The target is the outer membrane chaperone Skp from a Vulcanimicrobiota bacterium, possibly just one domain of the protein. The site combines a largely hydrophobic helical surface with an adjoining strand, and the binder is a 72-residue minibinder. All structures and binding outcomes here come from computational prediction, and none is measured in an experiment.

Target sequence: MKRLLILTATLAAMAGCSSQPATVATLDVTRIQANWPKFINYSNQLASDTDAIQRSGASVRQKQQQLDALRRRYVSMQDEVTGDVRNAAAQVANDKHLRLVVTRQFVGYGGIDITPDVEKILRITEKPSPKP

Starting binder: ESEFEKLLRRAEATIERIASSDSGPTSLFYKKFLLRILVFVLETFPDDPEERRALRKLQRAARRAERALDRQ

A model of the two together, with the target as the first chain:
């Protein structure tokens, strides 16, 4: 029965080819960072606080103490913004049955772009891109 | 080498470039944010032992890069 042998070989080939980019989400982290007021405000606050310490009349030792304390406070802000994105991405990925999130610049083709869905959860207003 | 392993190897090279550039305070904040999001794995993925091993290798590279940034 020639048809049965051909079907068996086809099934094996299709099983080998069925694994795919559709289980991978892509996230444009650069776009999120550029449009996210919470992230921008924390970044600007860090720059301002650092400049204030460096321009102060404090001793070298006091400035080092103040910069160390500043660094500890910004660890908390870093954890907050990272957690917000991870939680939003996990929610979107779970709803879409996606298994892995990577930054968009690694995936050339394939994957499902979840950036708009994550922006919606984070309440980021997306600017329309000019078309070429 | 699978297409997935090629993707993770390219991600590792990007992690190393991020760690090696000079940084101001706001650049450090952005780079650490990027490194922590760059490799994000859902708990249920992957079931493939080879893919899981490659992801752990990538996560270790991201942690090494973050530690290098902390020394700047």
């Amino acid at each position: 029965m020639k048809r049965l042998l051909i079907l068996t070989a086809t099934l094996a080939a299709m099983a080998g080819c069925s694994s795919q980019p559709a289980t991978v989400a892509t996230l444009d982290v650069t776009r999120i960072q550029a449009n996210w007021p919470k992230f921008i405000n924390y970044s600007n606050q860090l720059a301002s606080d650092t400049d204030a310490i460096q321009r102060s009349g404090a001793s070298v030792r006091q400035k080092q103490q103040q910069l160390d304390a500043l660094r500890r406070r910004y660890v908390s802000m870093q954890d907050e913004v990272t957690g917000d994105v991870r939680n939003a991405a996990a929610q979107v990925a779970n709803d879409k049955h996606l298994r892995l999130v990577v930054t968009r610049q690694f995936v050339g083709y394939g994957g499902i772009d979840i950036t708009p869905d994550v922006e919606k959860i984070l309440r980021i207003t997306e600017k329309p891109s000019p078309k070429p | 080498e699978s297409e997935f392993e090629k993707l993770l190897r390219r991600a590792e090279a990007t992690i190393e470039r991020i760690a090696s550039s000079d940084s101001g305070p706001t650049s450090l904040f952005y780079k650490k944010f990027l490194l922590r999001i760059l490799v994000f794995v859902l708990e249920t993925f992957p079931d493939d032992p080879e893919e899981r091993r490659a992801l752990r290798k990538l996560q270790r590279a991201a942690r090494r890069a973050e530690r290098a940034l902390d020394r700047q």

At the start, the binder's first helix lies against target F106, its second rests on the helical surface around target F39 and T82, and a short strand pairs with target V101. Each round mutates the reference, meaning the best design so far.

## Round 1

Binder L38, in the strand, packs against target T103 and F106, while loop residue F45 only grazes target R99. What does L38M + F45V do?

The pair is predicted to be harmless, and the reference stays. M38 keeps the leucine's partners, and V45 makes no lasting contact. Methionine is probably an adequate hydrophobic substitute.

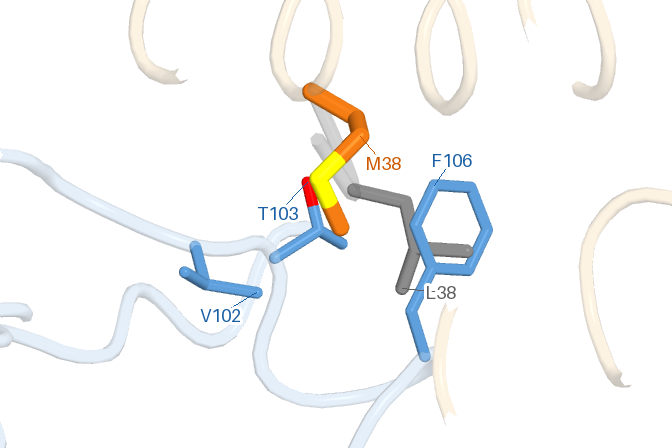
Binder L38M near target V102, T103 and F106, with the old side chain gray, the new one orange and target residues blue. Each close-up shows one of several predicted models, with close polar atoms joined by dashes; the description keeps to bonds found in a majority of the models.

## Round 2

Binder A11, in the first helix, touches target F106. R36, in the second, forms a salt bridge with target D79, packs against Q78 and T82, and hydrogen-bonds to R86 through backbone. How does A11I + R36M fare?

Predicted binding is weaker, so both are dropped. I11 still meets target F106, and M36 keeps T82 and R86. Neutral methionine cannot form the salt bridge, a plausible cost, though the bulkier I11 may also matter.

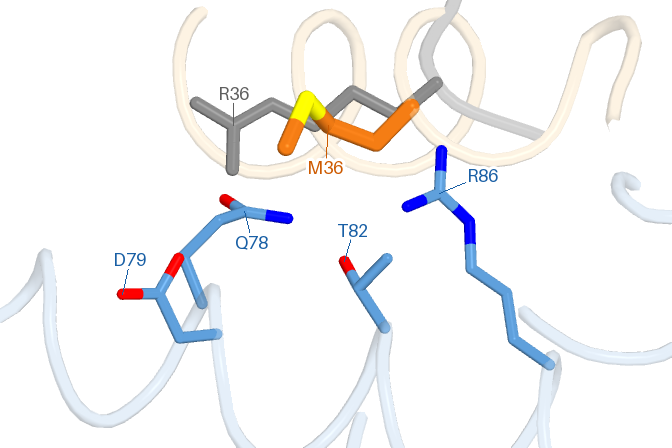
Binder R36M with target Q78, D79, T82 and R86.

## Round 3

Binder L38 rests on target T103 and F106, and loop residue V41 brushes target L100. What follows from L38I + V41Q?

The design scores about level with the reference, which stays. I38 keeps only target F106, Q41 finds no stable partner, and binder F40 loses its backbone pairing with target V101. These contacts seem dispensable in this design.

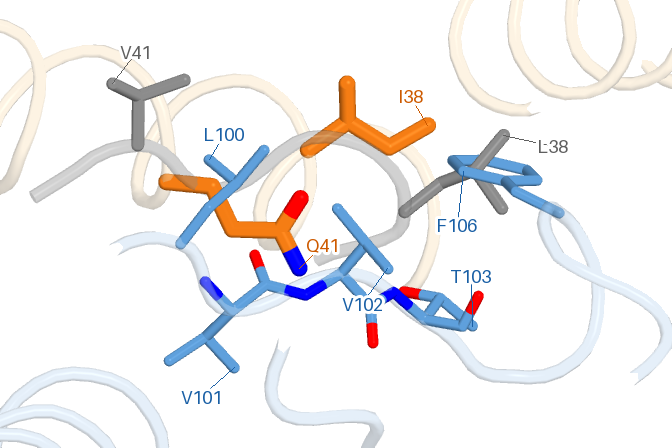
Binder L38I + V41Q beside target L100 through T103 and F106.

## Round 4

Binder F40, in the strand, packs against target R86 and V101 and pairs with the V101 backbone. F45 skims target R99. Does F40L + F45Y change the prediction?

Predicted binding is essentially unchanged, and neither is kept. L40 retains only target R86, and Y45 has no regular partner. A new salt bridge from binder E51 to target R99 may offset the losses.

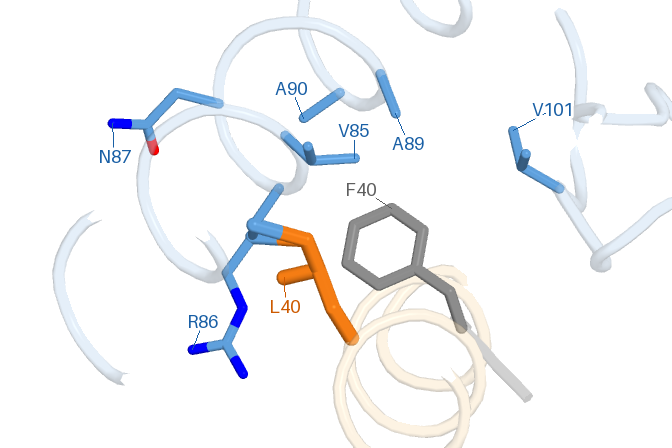
Binder F40L among target R86, A89, A90 and V101.

## Round 5

Again binder F40 sits on target R86 and V101, with F45 just reaching target R99. What about F40V + F45V?

This pair is also predicted to be harmless, leaving the reference in place. V40 packs against target R86 and A89 and preserves the backbone pairing, while V45 makes no consistent contact. Valine suits strands, and the aromatic ring appears unnecessary here.

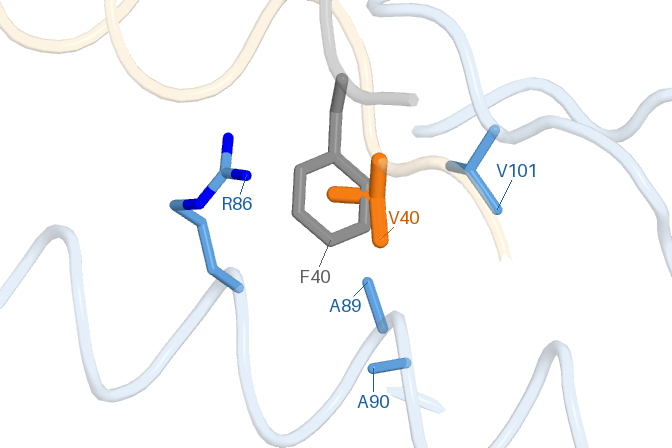
Binder F40V with target R86, A89, A90 and V101.

## Round 6

In the second helix, binder Y30 hydrogen-bonds to target T30 and packs against Q33 and F39. Binder F33 sits among target V29, W36, F39, V81, T82 and V85. What is the effect of Y30K + F33L?

The pair is predicted to strengthen binding greatly and becomes the reference. K30 keeps the packing and forms a backbone-mediated hydrogen bond with target Q33. L33 holds the same pocket, trading target W36 for Q33, and binder R10 now reaches target Y109. Slimmer side chains may seat the helix better, but neither mutation can be credited alone.

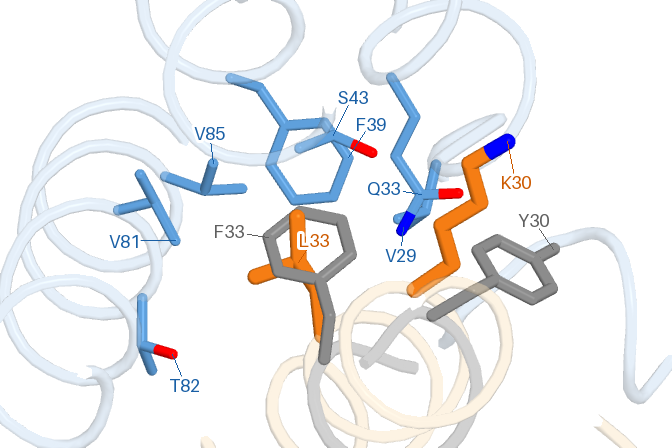
Binder Y30K + F33L against target V29, Q33, F39, V81, T82 and V85.

## Round 7

Binder R36 bridges to target D79 and contacts T82 and R86, while F40 now lies on target L100 and V101. Where does R36E + F40I land?

It scores far below the reference and is discarded. E36 hydrogen-bonds to target T82 but loses the salt bridge, and I40 touches only target R86. Placing a negative charge near D79 is a likely penalty, although I40 may contribute.

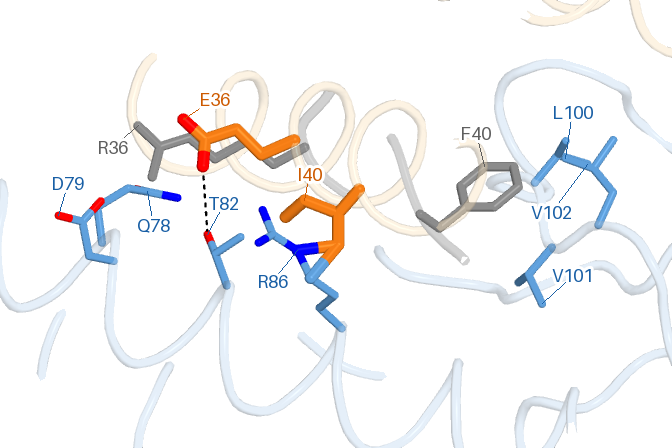
Binder R36E + F40I with target D79, T82, R86, L100 and V101.

## Round 8

Binder F29, in the second helix, nestles among target F39, Y42, L46, M77 and Q78. R36 pairs with target D79. How does F29L + R36P compare?

It is a much poorer predicted binder, so the reference holds. L29 reaches only target F39, S43 and Q78, and P36 touches target T82 and R86 without a salt bridge. Leucine probably underfills the pocket, and proline, lacking a backbone NH, may distort the helix.

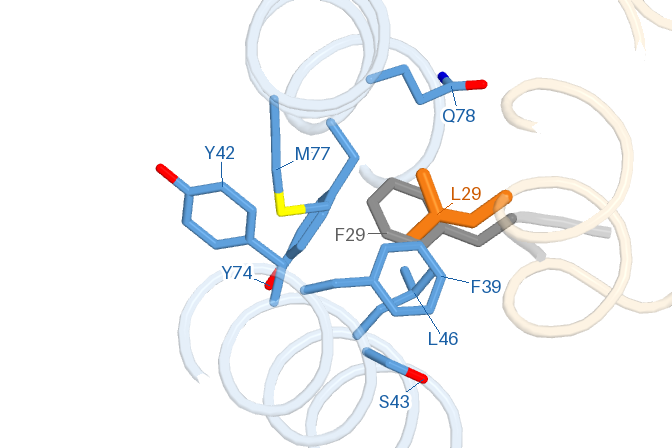
Binder F29L amid target F39, Y42, S43, L46, M77 and Q78.

## Round 9

Binder L34, in the second helix, packs against target V29, T103, Q105 and F106, with a backbone hydrogen bond to T103. Loop residue E43 has no stable partner. What does L34H + E43L bring?

The pair is predicted to be harmful and is left behind. H34 gains hydrogen bonds to target T30 and Q33 but loses T103, while L43 stays unengaged. A polar ring may suit this partly greasy spot less well than leucine.

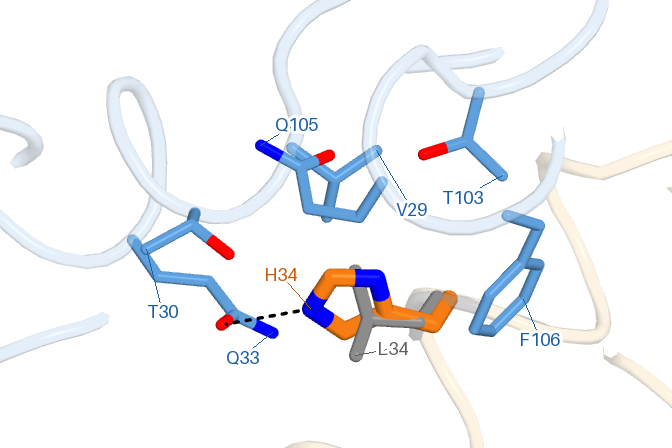
Binder L34H near target V29, T30, Q33, T103 and F106.

## Round 10

Binder K30 lies against target Q33 and F39 and hydrogen-bonds to Q33 through backbone. What happens with K30L alone?

Predicted binding is much weaker, and lysine stays. L30 still touches target Q33 but loses F39 and the hydrogen bond, and binder F29 slips off target L46. The branched side chain seems to fit poorly and unsettle its neighbors.

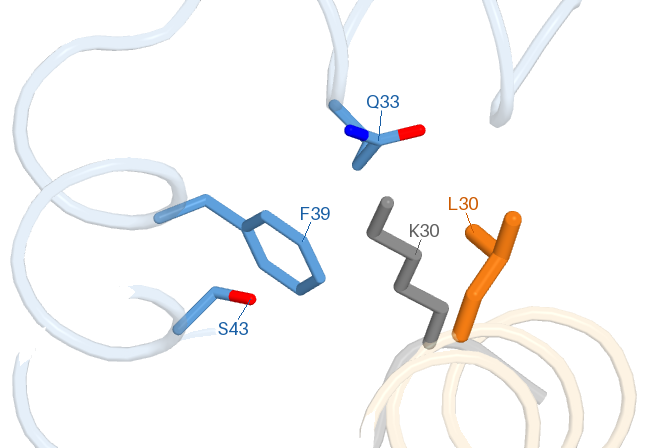
Binder K30L with target Q33, F39 and S43.

## Round 11

With binder K30 still resting on target Q33 and F39, how does K30A perform?

It is predicted to weaken binding, though less than leucine, and is not kept. A30 preserves the backbone hydrogen bond to target Q33 but loses the packing. Together, the two rounds suggest that lysine's long, flexible chain supplies contact without crowding.

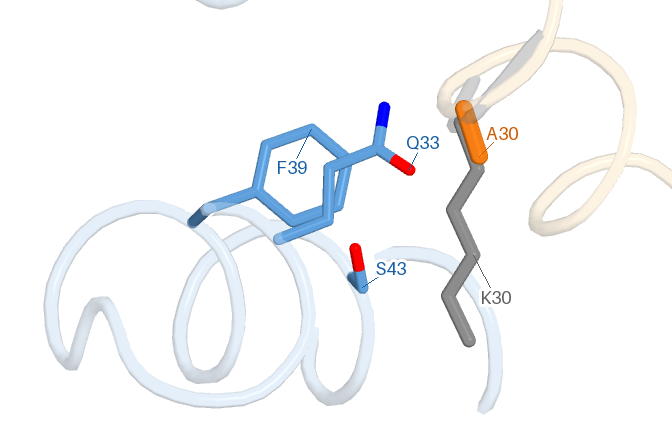
Binder K30A with target Q33, F39 and S43.

## Round 12

Binder A11 touches target F106, and V41 lightly meets target R99. What comes of A11Y + V41Y?

The design scores below the reference and is set aside. Y11 reaches target V102 as well as F106, while Y41 remains marginal. The binder shifts position, and its F4 leaves target V24 and L100. Extra bulk at 11 may displace the first helix, though Y41 could share responsibility.

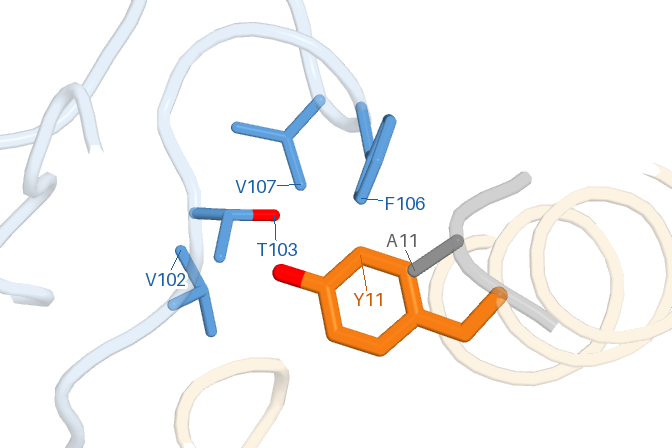
Binder A11Y beside target V102, T103, F106 and V107.

## Round 13

Binder F40 packs against target L100 and V101, and F45 grazes target R99. What is predicted for F40I + F45L?

This is a poorer predicted binder, so nothing carries forward. I40 contacts target R86 and V101 and pairs with the V101 backbone, while L45 has no lasting contact. These contacts do not explain the decline.

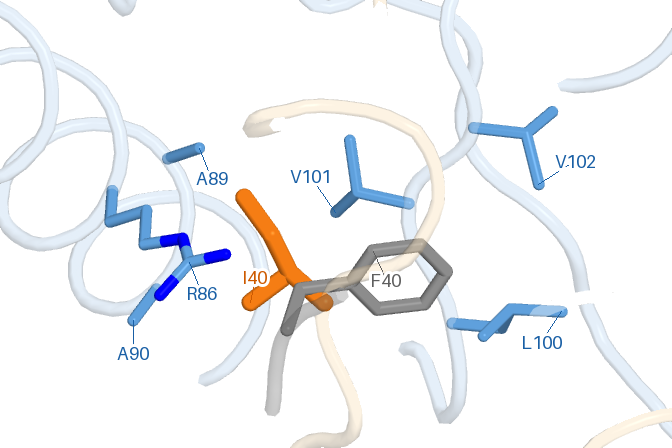
Binder F40I with target R86, L100 and V101.

## Round 14

In the loop, binder E43 has no regular partner and F45 only brushes target R99. How does E43Q + F45I turn out?

Predicted binding is weaker, and the reference remains. Q43 hydrogen-bonds to the target L98 backbone and packs against R99, while I45 is unengaged. However, binder F4 loses target V24, and binder R10 loses its hydrogen bonds to the target V107 and Y109 backbones. Those losses may outweigh the local gain.

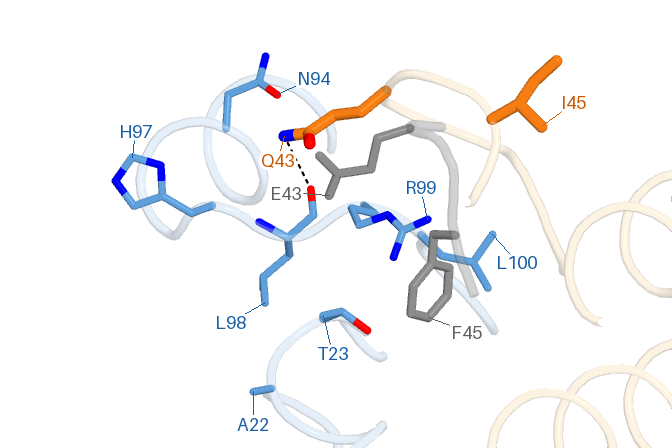
Binder E43Q + F45I near target L98, R99 and L100.

## Round 15

Binder F4, early in the first helix, covers target A22, V24 and L100, and L38 touches target F106. What does F4K + L38Y do?

The pair is predicted to be very harmful and is dropped. K4 keeps target V24 and L100, and Y38 keeps F106, but binder R10 loses target Y109 and binder L34 loses its hydrogen bond to target T103. A charge on a hydrophobic patch, or crowding by tyrosine, could be responsible.

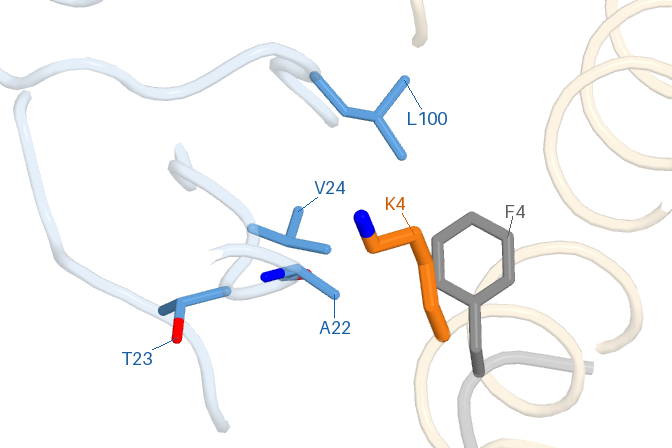
Binder F4K over target A22, V24 and L100.

## Round 16

Binder I15, in the first helix, packs against target F106. L28, in the second, just reaches target R71. What is the result of I15V + L28R?

The design scores above the reference and replaces it. V15 still meets target F106, and R28 only grazes target Q78. The contacts offer no clear explanation for the gain, and neither mutation is tested alone.

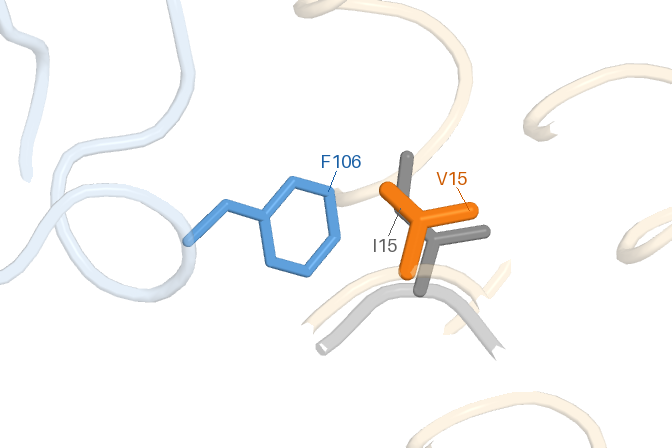
Binder I15V next to target F106.

## Round 17

Binder F4 rests on target V24 and L100, while F29 fills the pocket of target F39, Y42, S43, L46, M77 and Q78. How does F4W + F29W fare?

It is predicted to weaken binding, so both phenylalanines stay. W4 keeps the same partners, and W29 adds target Y74 and a hydrogen bond to S43. Yet binder P25 loses target L46 and binder L33 loses target V85, suggesting that the larger rings disturb the surrounding fit.

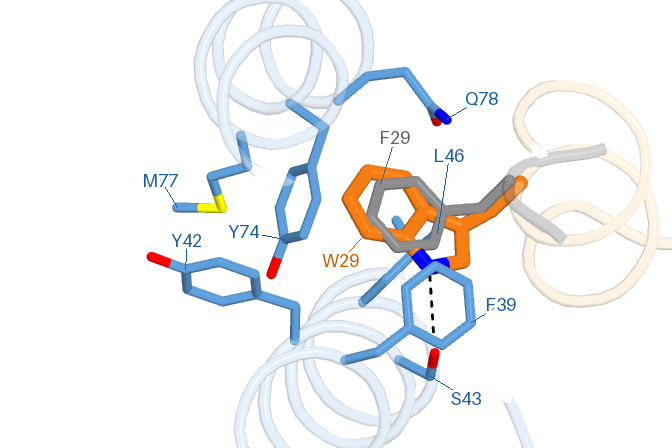
Binder F29W among target F39, Y42, S43, L46, Y74, M77 and Q78.

## Round 18

Binder F40 now packs against target R86, A89, A90 and V101. What does F40V do on its own?

It is predicted to be helpful and becomes the reference. V40 itself only skims target R99 and L100, but binder I37 gains a backbone hydrogen bond to target T103, and binder F45 settles on target R99. Binder V39 and V41 pair with the target V101 and R99 backbones. Losing the ring may let the strand realign. The benefit seems to depend on context, since valine in round 5 and isoleucine in rounds 7 and 13 bring no gain alongside other mutations.

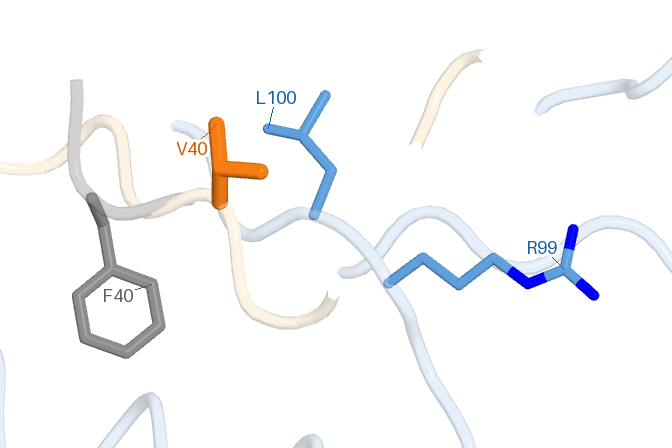
Binder F40V near target R99 and L100, with the old binder laid onto the new pose.

## Round 19

Binder L38 now packs against target V102. What follows from L38A?

Predicted binding is weaker, and leucine is retained. A38 pairs with the target T103 backbone and touches F106, while binder V40 pairs with target V101. Meanwhile binder L34 loses its packing on target T103, and binder R10 and R36 lose hydrogen bonds to target Y109 and T82. Leucine's bulk may help hold the strand in its favored alignment.

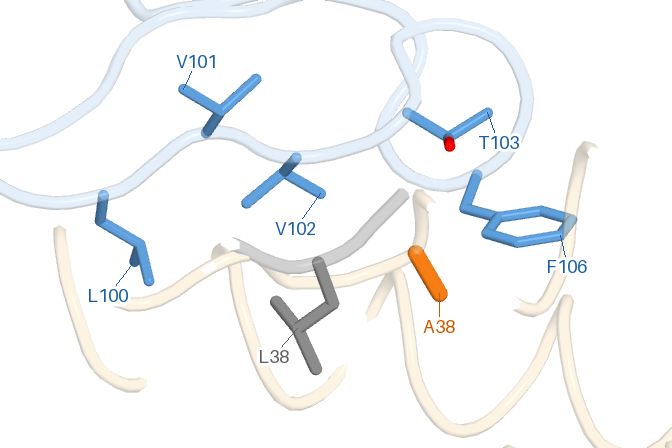
Binder L38A beside target V102, T103 and F106.

## The final design

The best design comes from round 18 and carries I15V + L28R + Y30K + F33L + F40V. It is a far better predicted binder than the start, with a confidently modelled interface.

Final binder: ESEFEKLLRRAEATVERIASSDSGPTSRFKKKLLLRILVVVLETFPDDPEERRALRKLQRAARRAERALDRQ

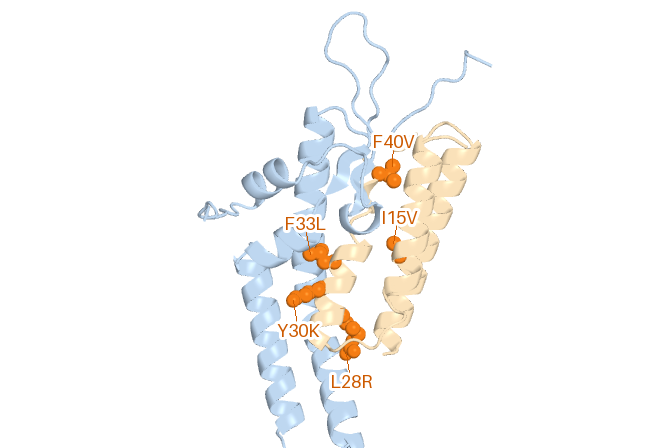
The final complex, with the target pale blue, the binder pale orange and side chains that differ from the start as orange spheres.

## What this target wants

The predictions favor a second helix with closely fitted side chains: phenylalanine at binder 29 in the pocket around target Y42, L46 and M77, lysine at 30 along target Q33 and F39, leucine at 33 against target V29 and V85, and leucine at 34 against target T103 and F106. Arginine at 36 complements target D79, and every design that replaces it scores lower, though always with a second mutation present.

On the first helix, they favor phenylalanine at 4 over target V24 and L100, compact residues at 11 and 15 against target F106, and R10 reaching target Y109. The strand appears to want a medium hydrophobic residue at 38, valine at 40 and backbone pairing along target R99 to T103.

The predictions argue against leucine or alanine at 30, alanine at 38 and, less certainly because the mutations come in pairs, acid or proline at 36, charge at 4, histidine at 34, and extra bulk at 4, 11 or 29. A new local contact is not enough when contacts elsewhere loosen.